Side-chain replacements in a nanobody against a methyltransferase domain

The target was a methyltransferase type 11 domain-containing protein.

Target sequence: MKIVLGAGRTSFSGWVSTQQNELNLLNRKKFEQRFSENSIDAMLAEHVWEHMAMEDGIIAAQNCYDFLKPGGYLRCAVPDAYFRNEEYQKLVQVGGPGPADHAAATHKIVYNYHTFSQVFKKAGFEVDLLEYCDEEGNFHYTYWNEDDGKVGRSFRYDTRNSMNKLGMVSVIIDAKKPLVMTLSSYK

Starting nanobody, numbered sequentially along the chain: QVQLQESGGGLVQPGGSLRLSCAASGRTSGILQMSWFRQAPGKEREFVAVARLITGSTFYADSVQGRFTVSRDDAKNTVYLQMNSLKPEDTAVYYCAIDLLTVKPGEFDYWGQGTQVTVSS

All structures and binding outcomes described here were computed, and none was measured by experiment.

1. The Q33D+V103I variant, set against the starting design, was predicted to be a stronger binder. In CDR1, Asp33 kept the hydrogen bond that glutamine had made to target Gln62. In CDR3, the larger Ile103 stayed against target Met54 and Gln118 but exchanged Ile58 for Thr115. Binder Ser57 also gained a hydrogen bond to target Arg28. Either replacement could have been responsible, and both were carried forward as the reference, the best design so far.

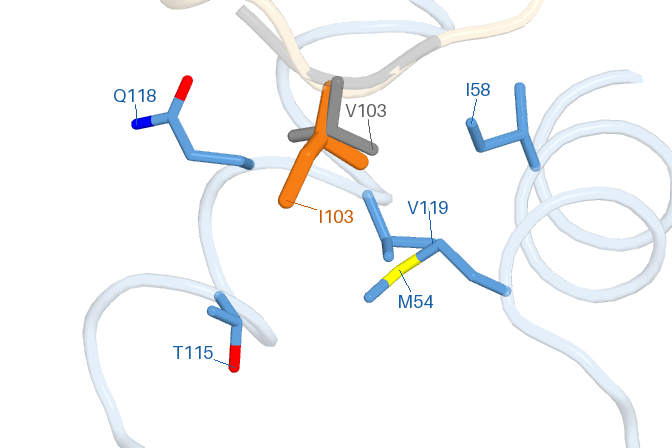
V103I beside target Met54, Ile58, Thr115 and Gln118, with the old side chain gray, the new one orange and target residues blue. In every panel, a dashed line is a polar contact in that particular model; the text follows the consensus of the predictions, so the two can differ.

2. I54Y+F59N was examined next, and the prediction was greatly reduced binding. Both positions lay in CDR2, where Ile54 had rested against target Ile59, and Phe59 against target Asp66 and Met181. The variant could not be placed reliably on the target. Tyrosine may have been too bulky for the first site, or asparagine too small and polar for the second. The reference was kept.

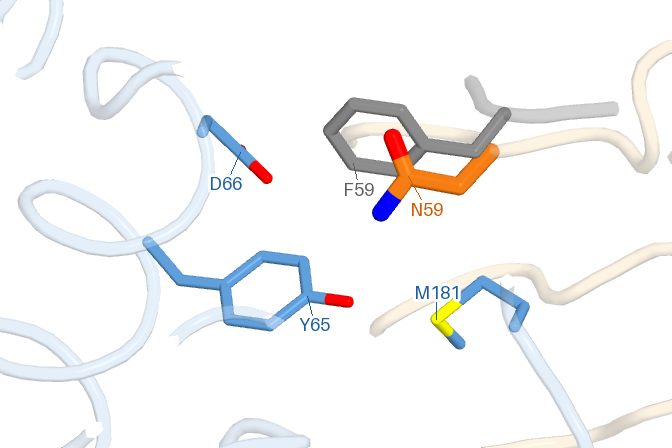
F59N with target Tyr65, Asp66 and Met181.

3. The S57Y+L101Y variant was expected to bind far less avidly than the reference. Ser57 in CDR2 had formed hydrogen bonds with target Arg28, Glu37 and Asp66, while Leu101 in CDR3 had lain along target Glu55 and Ile58. With a large aromatic side chain at each position, no dependable binding geometry emerged. Crowding at either site was plausible, and neither tyrosine was retained.

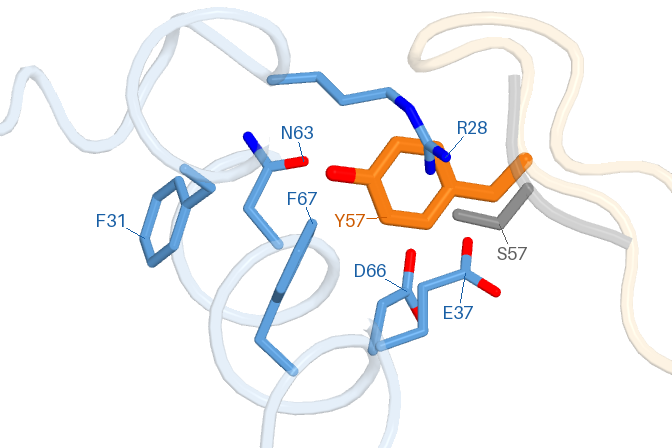
S57Y among target Arg28, Glu37, Asn63 and Asp66.

4. Predicted binding by the F59L+F108Y variant trailed far behind that of the reference. Phe59 had touched target Asp66 and Met181, and Phe108 in CDR3 had touched Leu183 in the target's C-terminal tail. Both replacements were chemically modest, one trading a ring for a branched chain and the other adding a hydroxyl, yet the model yielded no credible complex. The contacts did not reveal why, and the pair was discarded.

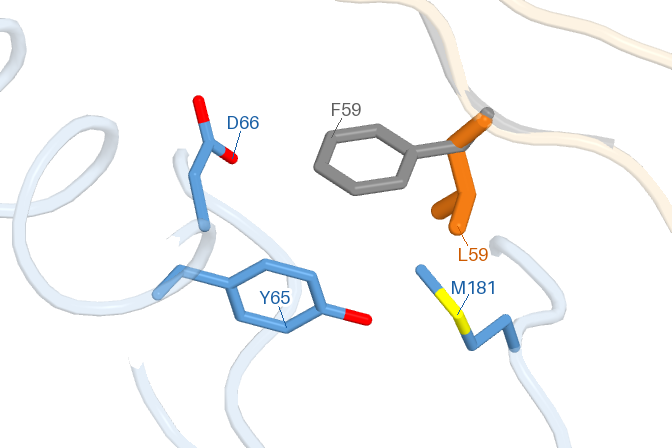
F59L, with the variant laid onto the earlier design's pose, near target Tyr65, Asp66 and Met181.

5. Relative to the reference, the S57G variant was a stronger binder in the model. Glycine gave up the serine's hydrogen bonds to target Arg28, Glu37 and Asp66, and only grazed Arg28 and Asp66. Elsewhere, binder Arg52 settled against target Asp66, Pro105 met target Gln118, and Asp109 formed a salt bridge with target Lys122. The Phe59 contact with target Asp66 and the Ile103 contact with target Thr115 lapsed. Hydrogen bonds at an exposed surface must compete with water, so those of serine may have been worth less than the room or flexibility that glycine offered. This variant became the reference.

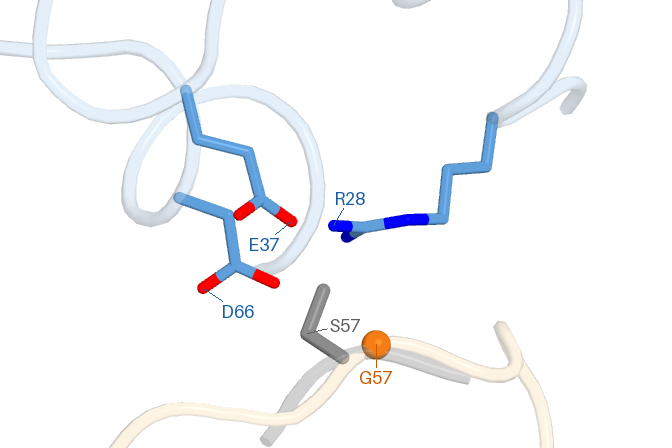
S57G opposite target Arg28, Glu37 and Asp66.

6. For F108V, the computed outcome was reduced binding. Phenylalanine had reached target Leu183, whereas the shorter valine made no lasting contact. Framework Phe37 gained a contact with target Tyr186, which evidently did not compensate. Position 108 appeared to need a side chain large enough to reach the target's tail, and Phe108 stayed.

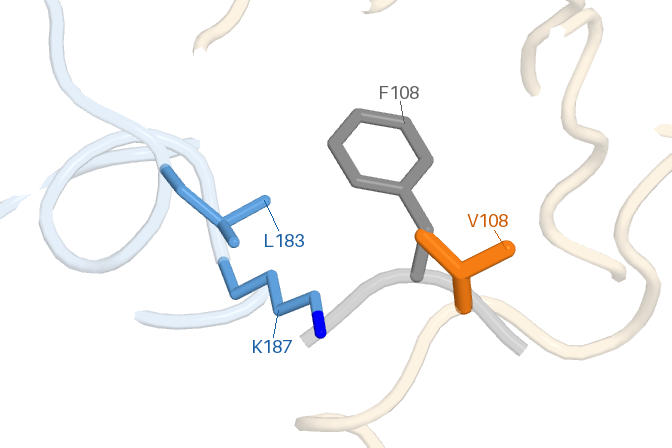
F108V near target Leu183 and Lys187.

7. The R52I+F59R variant was predicted to bind much less avidly than the reference. Arg52 in CDR2 had lain against target Gln62 and Asp66 and formed a salt bridge with the latter. Phe59 had occupied a largely hydrophobic patch of target Tyr65, Met181 and Leu183. The replacements removed a charge from an acidic partner and introduced one among nonpolar groups. Either mismatch could explain why no reliable pose was found, and the reference stood.

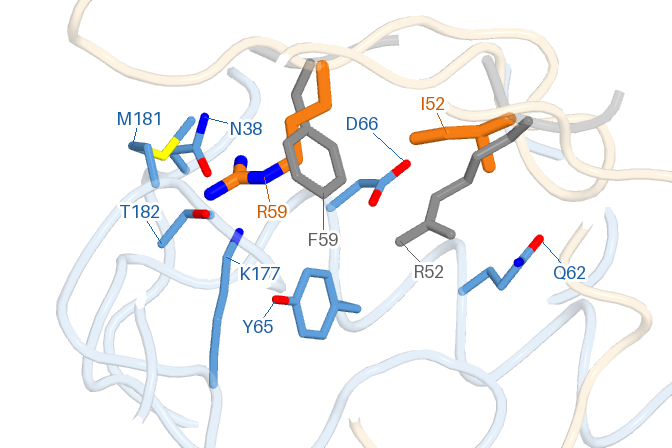
R52I+F59R, superposed on the earlier design's pose, with target Gln62, Tyr65, Asp66 and Met181.

8. Modelled binding by the G30N+F108Y variant surpassed that of the reference. Position 30 in CDR1 made no persistent contact as either glycine or asparagine. Where Phe108 had touched target Leu183, Tyr108 lay against Ser185 and Lys187 and formed a main-chain hydrogen bond with Ser185. The contacts of binder Pro105 and Asp109 with target Gln118 and Lys122 were lost. A better fit to the tail was a plausible cause, although an indirect effect of Asn30 could not be excluded, and the same tyrosine had fared poorly alongside F59L. Both replacements entered the reference.

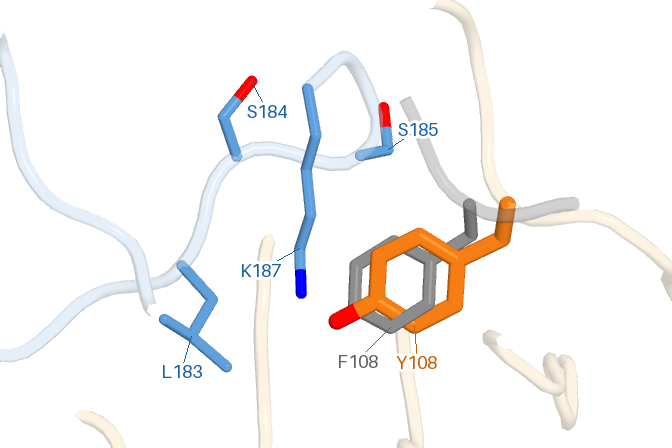
F108Y alongside target Leu183, Ser184, Ser185 and Lys187.

9. The Y108V variant, compared with this reference, was predicted to be a far weaker binder. Valine held neither the tyrosine's contacts with target Ser185 and Lys187 nor its main-chain hydrogen bond. Framework Phe37 and Phe47 shifted their contacts along the tail, Leu32 left target Ile58, and Arg52 lost a hydrogen bond to the backbone of target Ala123. The ring therefore seemed to help seat the wider interface, and Tyr108 was retained.

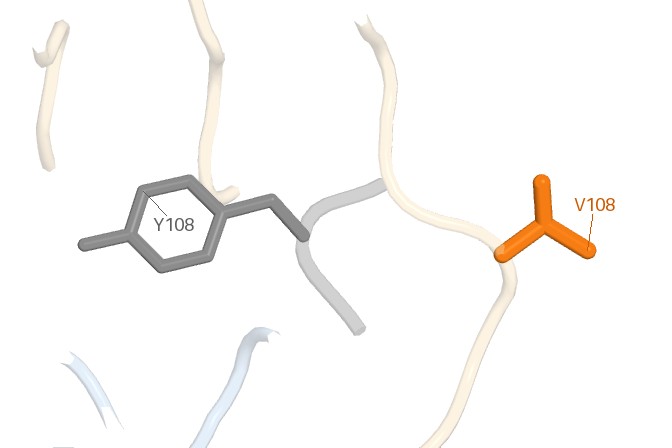
Y108V, with the old binder laid onto the new pose and no target residue close enough to be drawn.

10. When F59V was assessed, the prediction was reduced binding. Phe59 had spanned target Tyr65, Met181 and Leu183, but valine merely brushed Asp66 and Met181. Since valine is also nonpolar, this single replacement suggested that the patch required size and reach as well as hydrophobicity. The reference was unchanged.

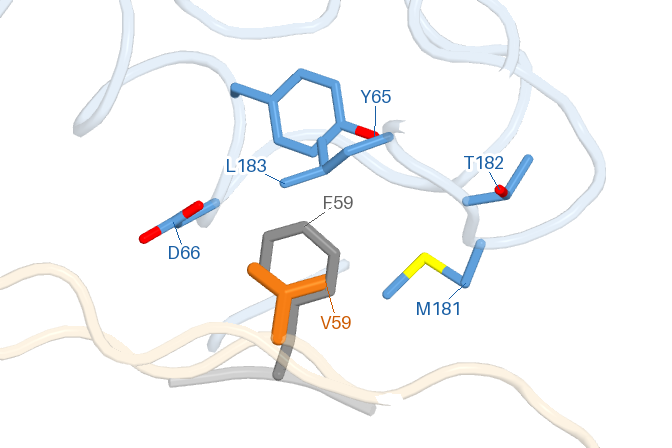
F59V facing target Tyr65, Asp66, Met181 and Leu183.

11. The L101H variant was expected to bind about as avidly as the reference. Histidine preserved the leucine's contacts with target Glu55 and Ile58, added target Ile59, and formed a hydrogen bond to the Glu55 backbone. Binder Thr55 also came against target Ile59. The cost of drawing a polar ring out of water may have offset these additions, and Leu101 was kept.

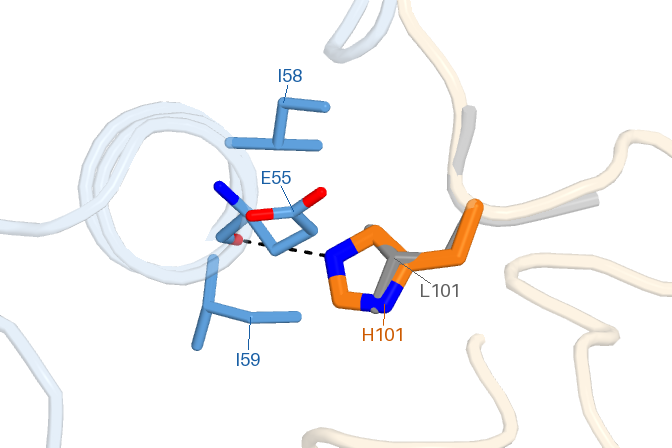
L101H against target Glu55, Ile58 and Ile59.

12. Computed binding by the R52M variant fell far short of that of the reference. Arginine had combined contact with target Gln62, a salt bridge to Asp66 and a hydrogen bond to the Ala123 backbone. Methionine offered a long, flexible chain without charge or hydrogen-bond donors, and the variant found no convincing position on the target. This isolated change pointed to the guanidinium group as an anchor, and Arg52 remained.

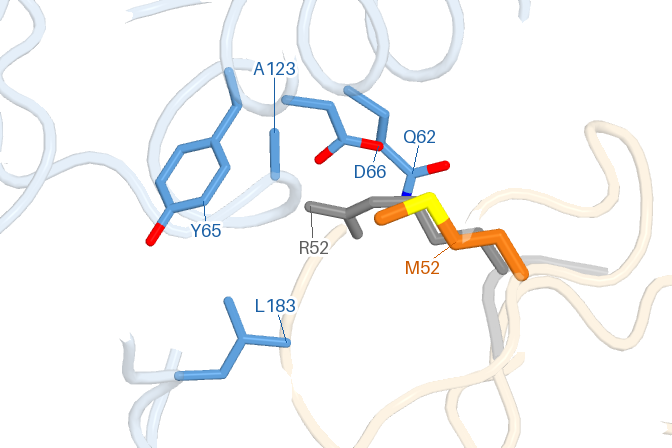
R52M, overlaid on the earlier design's pose, with target Gln62, Asp66 and Ala123.

13. The S35N+R52H variant, set against the reference, was a much weaker binder by prediction. Ser35 in CDR1 had made only marginal contact with target Leu183. Histidine, shorter than arginine and mostly neutral, was probably unable to link target Asp66 and Ala123, and no trustworthy complex resulted. Loss of Arg52 could have sufficed, as in variant 12, so the effect of Asn35 remained unknown. Neither replacement was adopted.

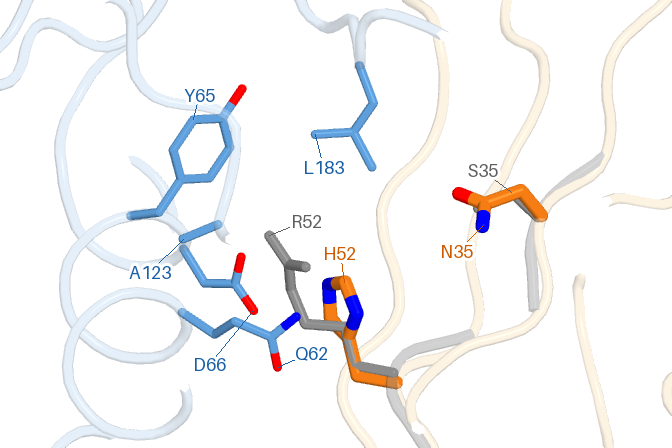
S35N+R52H, placed on the earlier design's pose, with target Gln62, Asp66, Ala123 and Leu183.

14. T55F+G106R came next, with a prediction of sharply reduced binding. Thr55 in CDR2 had skimmed target Arg28, Ile59, Gln62 and Asn63, while Gly106 in CDR3 had formed a main-chain hydrogen bond with target Lys187. The variant's placement was too uncertain to assign contacts. Phenylalanine may have crowded the helical surface, or arginine may have been both bulky and repelled near the target's lysines. The reference was retained.

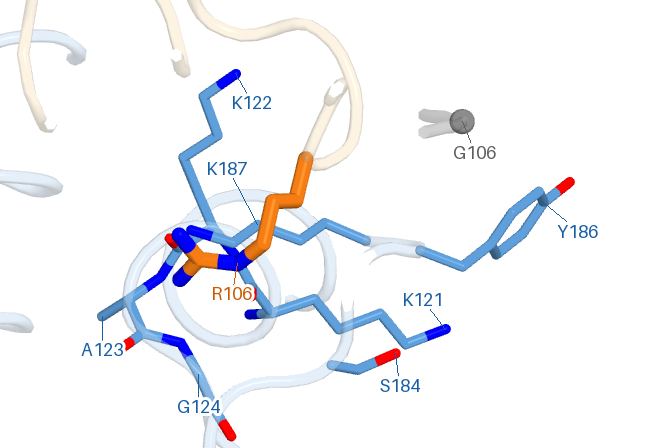
G106R, superposed on the earlier design's pose, near target Lys121, Lys122, Tyr186 and Lys187.

15. The L32Y variant was expected to bind far less avidly than the reference. Leu32 in CDR1 had nestled among target Ile58, Gln62 and Lys122, where two helices met. Tyrosine alone was enough to leave the model without a dependable pose. Its long, rigid ring probably did not fit a recess suited to a branched aliphatic chain, and Leu32 stayed.

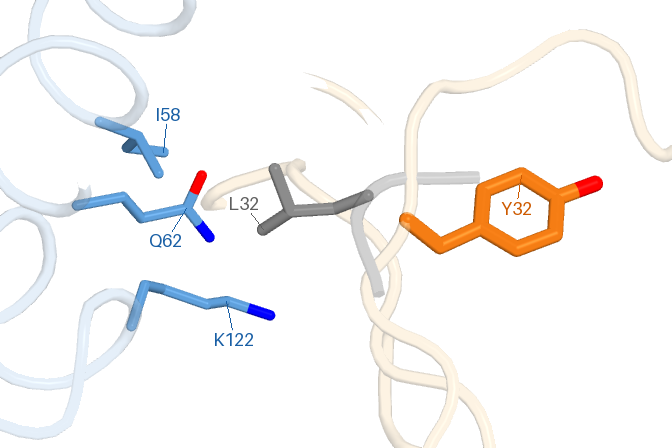
L32Y among target Ile58, Gln62 and Lys122.

16. Predicted binding by the G57P+L101Y variant lagged far behind that of the reference. Gly57 had lain at the fringe of target Arg28 and Asp66, and Leu101 against Glu55 and Ile58. No reliable arrangement was obtained. Proline may have distorted CDR2, or tyrosine may have exceeded the space that accepted histidine. L101Y had also been present in variant 3 but was never examined alone. The pair was set aside.

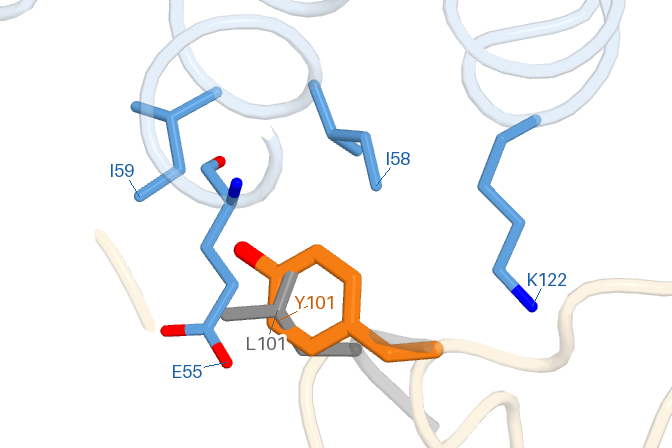
L101Y, laid onto the earlier design's pose, with target Glu55, Ile58, Ile59 and Lys122.

17. The G57T+G106P variant was modelled as a far weaker binder than the reference. Threonine made hydrogen bonds to target Arg28 and Asp66, much as serine once had. Proline, which has no backbone amide hydrogen and restricts loop shape, lost the bond from position 106 to target Lys187. Framework Phe47 and Asp62 also parted from target Thr182 and Met181, respectively. A loosened hold on the tail was a plausible cause, though threonine may have contributed. Both glycines were kept.

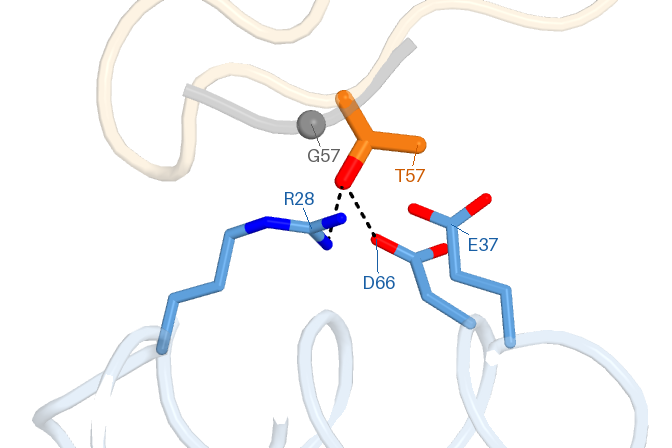
G57T with target Arg28, Glu37 and Asp66.

18. For D33N+G106L, the calculation indicated greatly reduced binding. Asn33 kept the hydrogen bond to target Gln62 but, being neutral, lost the salt bridge that Asp33 made with Lys187. Leu106 touched target Lys122 and gave up the main-chain bond to Lys187. Binder Thr55 gained target Arg28, but Leu32, Arg52 and Phe59 lost their links to target Ile58, Ala123 and Tyr65, respectively. Each replacement removed a tie to the same terminal lysine, so their effects could not be separated. Neither was carried forward.

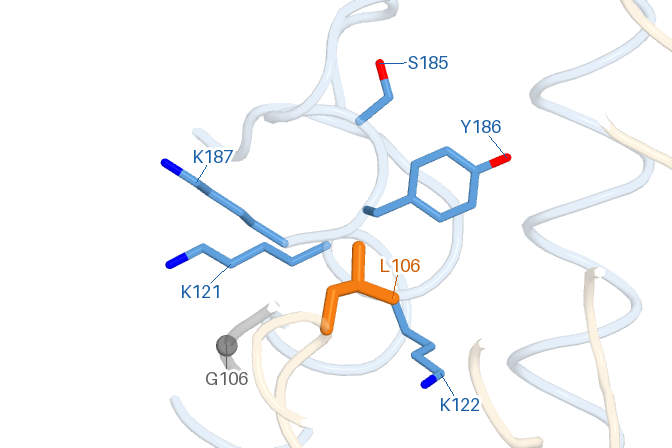
G106L, with the old binder laid onto the new pose, near target Lys122, Ser185, Tyr186 and Lys187.

The best design overall was variant 8, which carried G30N+Q33D+S57G+V103I+F108Y. It was predicted to bind far better than the starting nanobody, and its interface was modelled with confidence.

Final sequence: QVQLQESGGGLVQPGGSLRLSCAASGRTSNILDMSWFRQAPGKEREFVAVARLITGGTFYADSVQGRFTVSRDDAKNTVYLQMNSLKPEDTAVYYCAIDLLTIKPGEYDYWGQGTQVTVSS

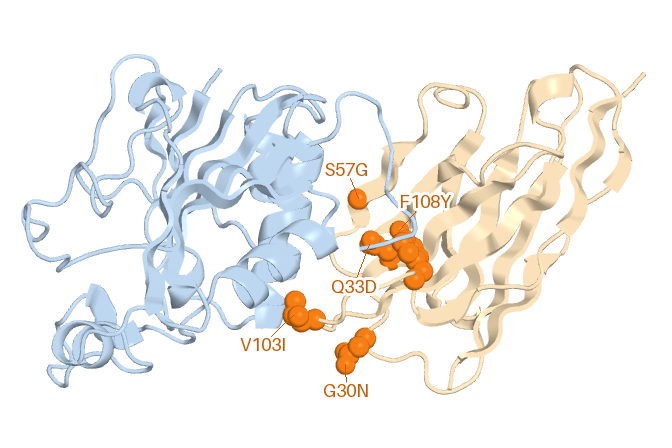
The whole final complex, with the target pale blue, the binder pale orange and the side chains that differ from the start as orange spheres.

The predictions favored a binder that held both the target's helical face and its C-terminal tail. On the helices, they favored Arg52 for its reach to target Asp66 and Ala123, and a compact aliphatic Leu32 beside target Ile58. Binder Ile54, Leu101 and Ile103 supplied further nonpolar contact, with histidine tolerated at 101. Phe59 provided a broad hydrophobic ring across target Tyr65, Met181 and Leu183.

Along the tail, the favored design had an aromatic residue at 108, glycine at 106 for main-chain pairing, and framework Phe37, Phe47 and Trp111 against the target chain. Binder Asp33 and Asp99 met the charge of target Lys187, with Asp99 also engaging Lys122. The individual contributions of Asp33, Ile103 and Gly106 were never isolated, and the framework contacts and Asp99 went untested.

The predictions argued against replacing Arg52, placing tyrosine at 32, or shrinking the rings at 59 and 108. Bulk or proline at 57 and 106 appeared only in paired replacements, all with much weaker predicted binding. Added hydrogen bonds were no assurance of improvement, since histidine at 101 brought no predicted gain and glycine outperformed serine at 57.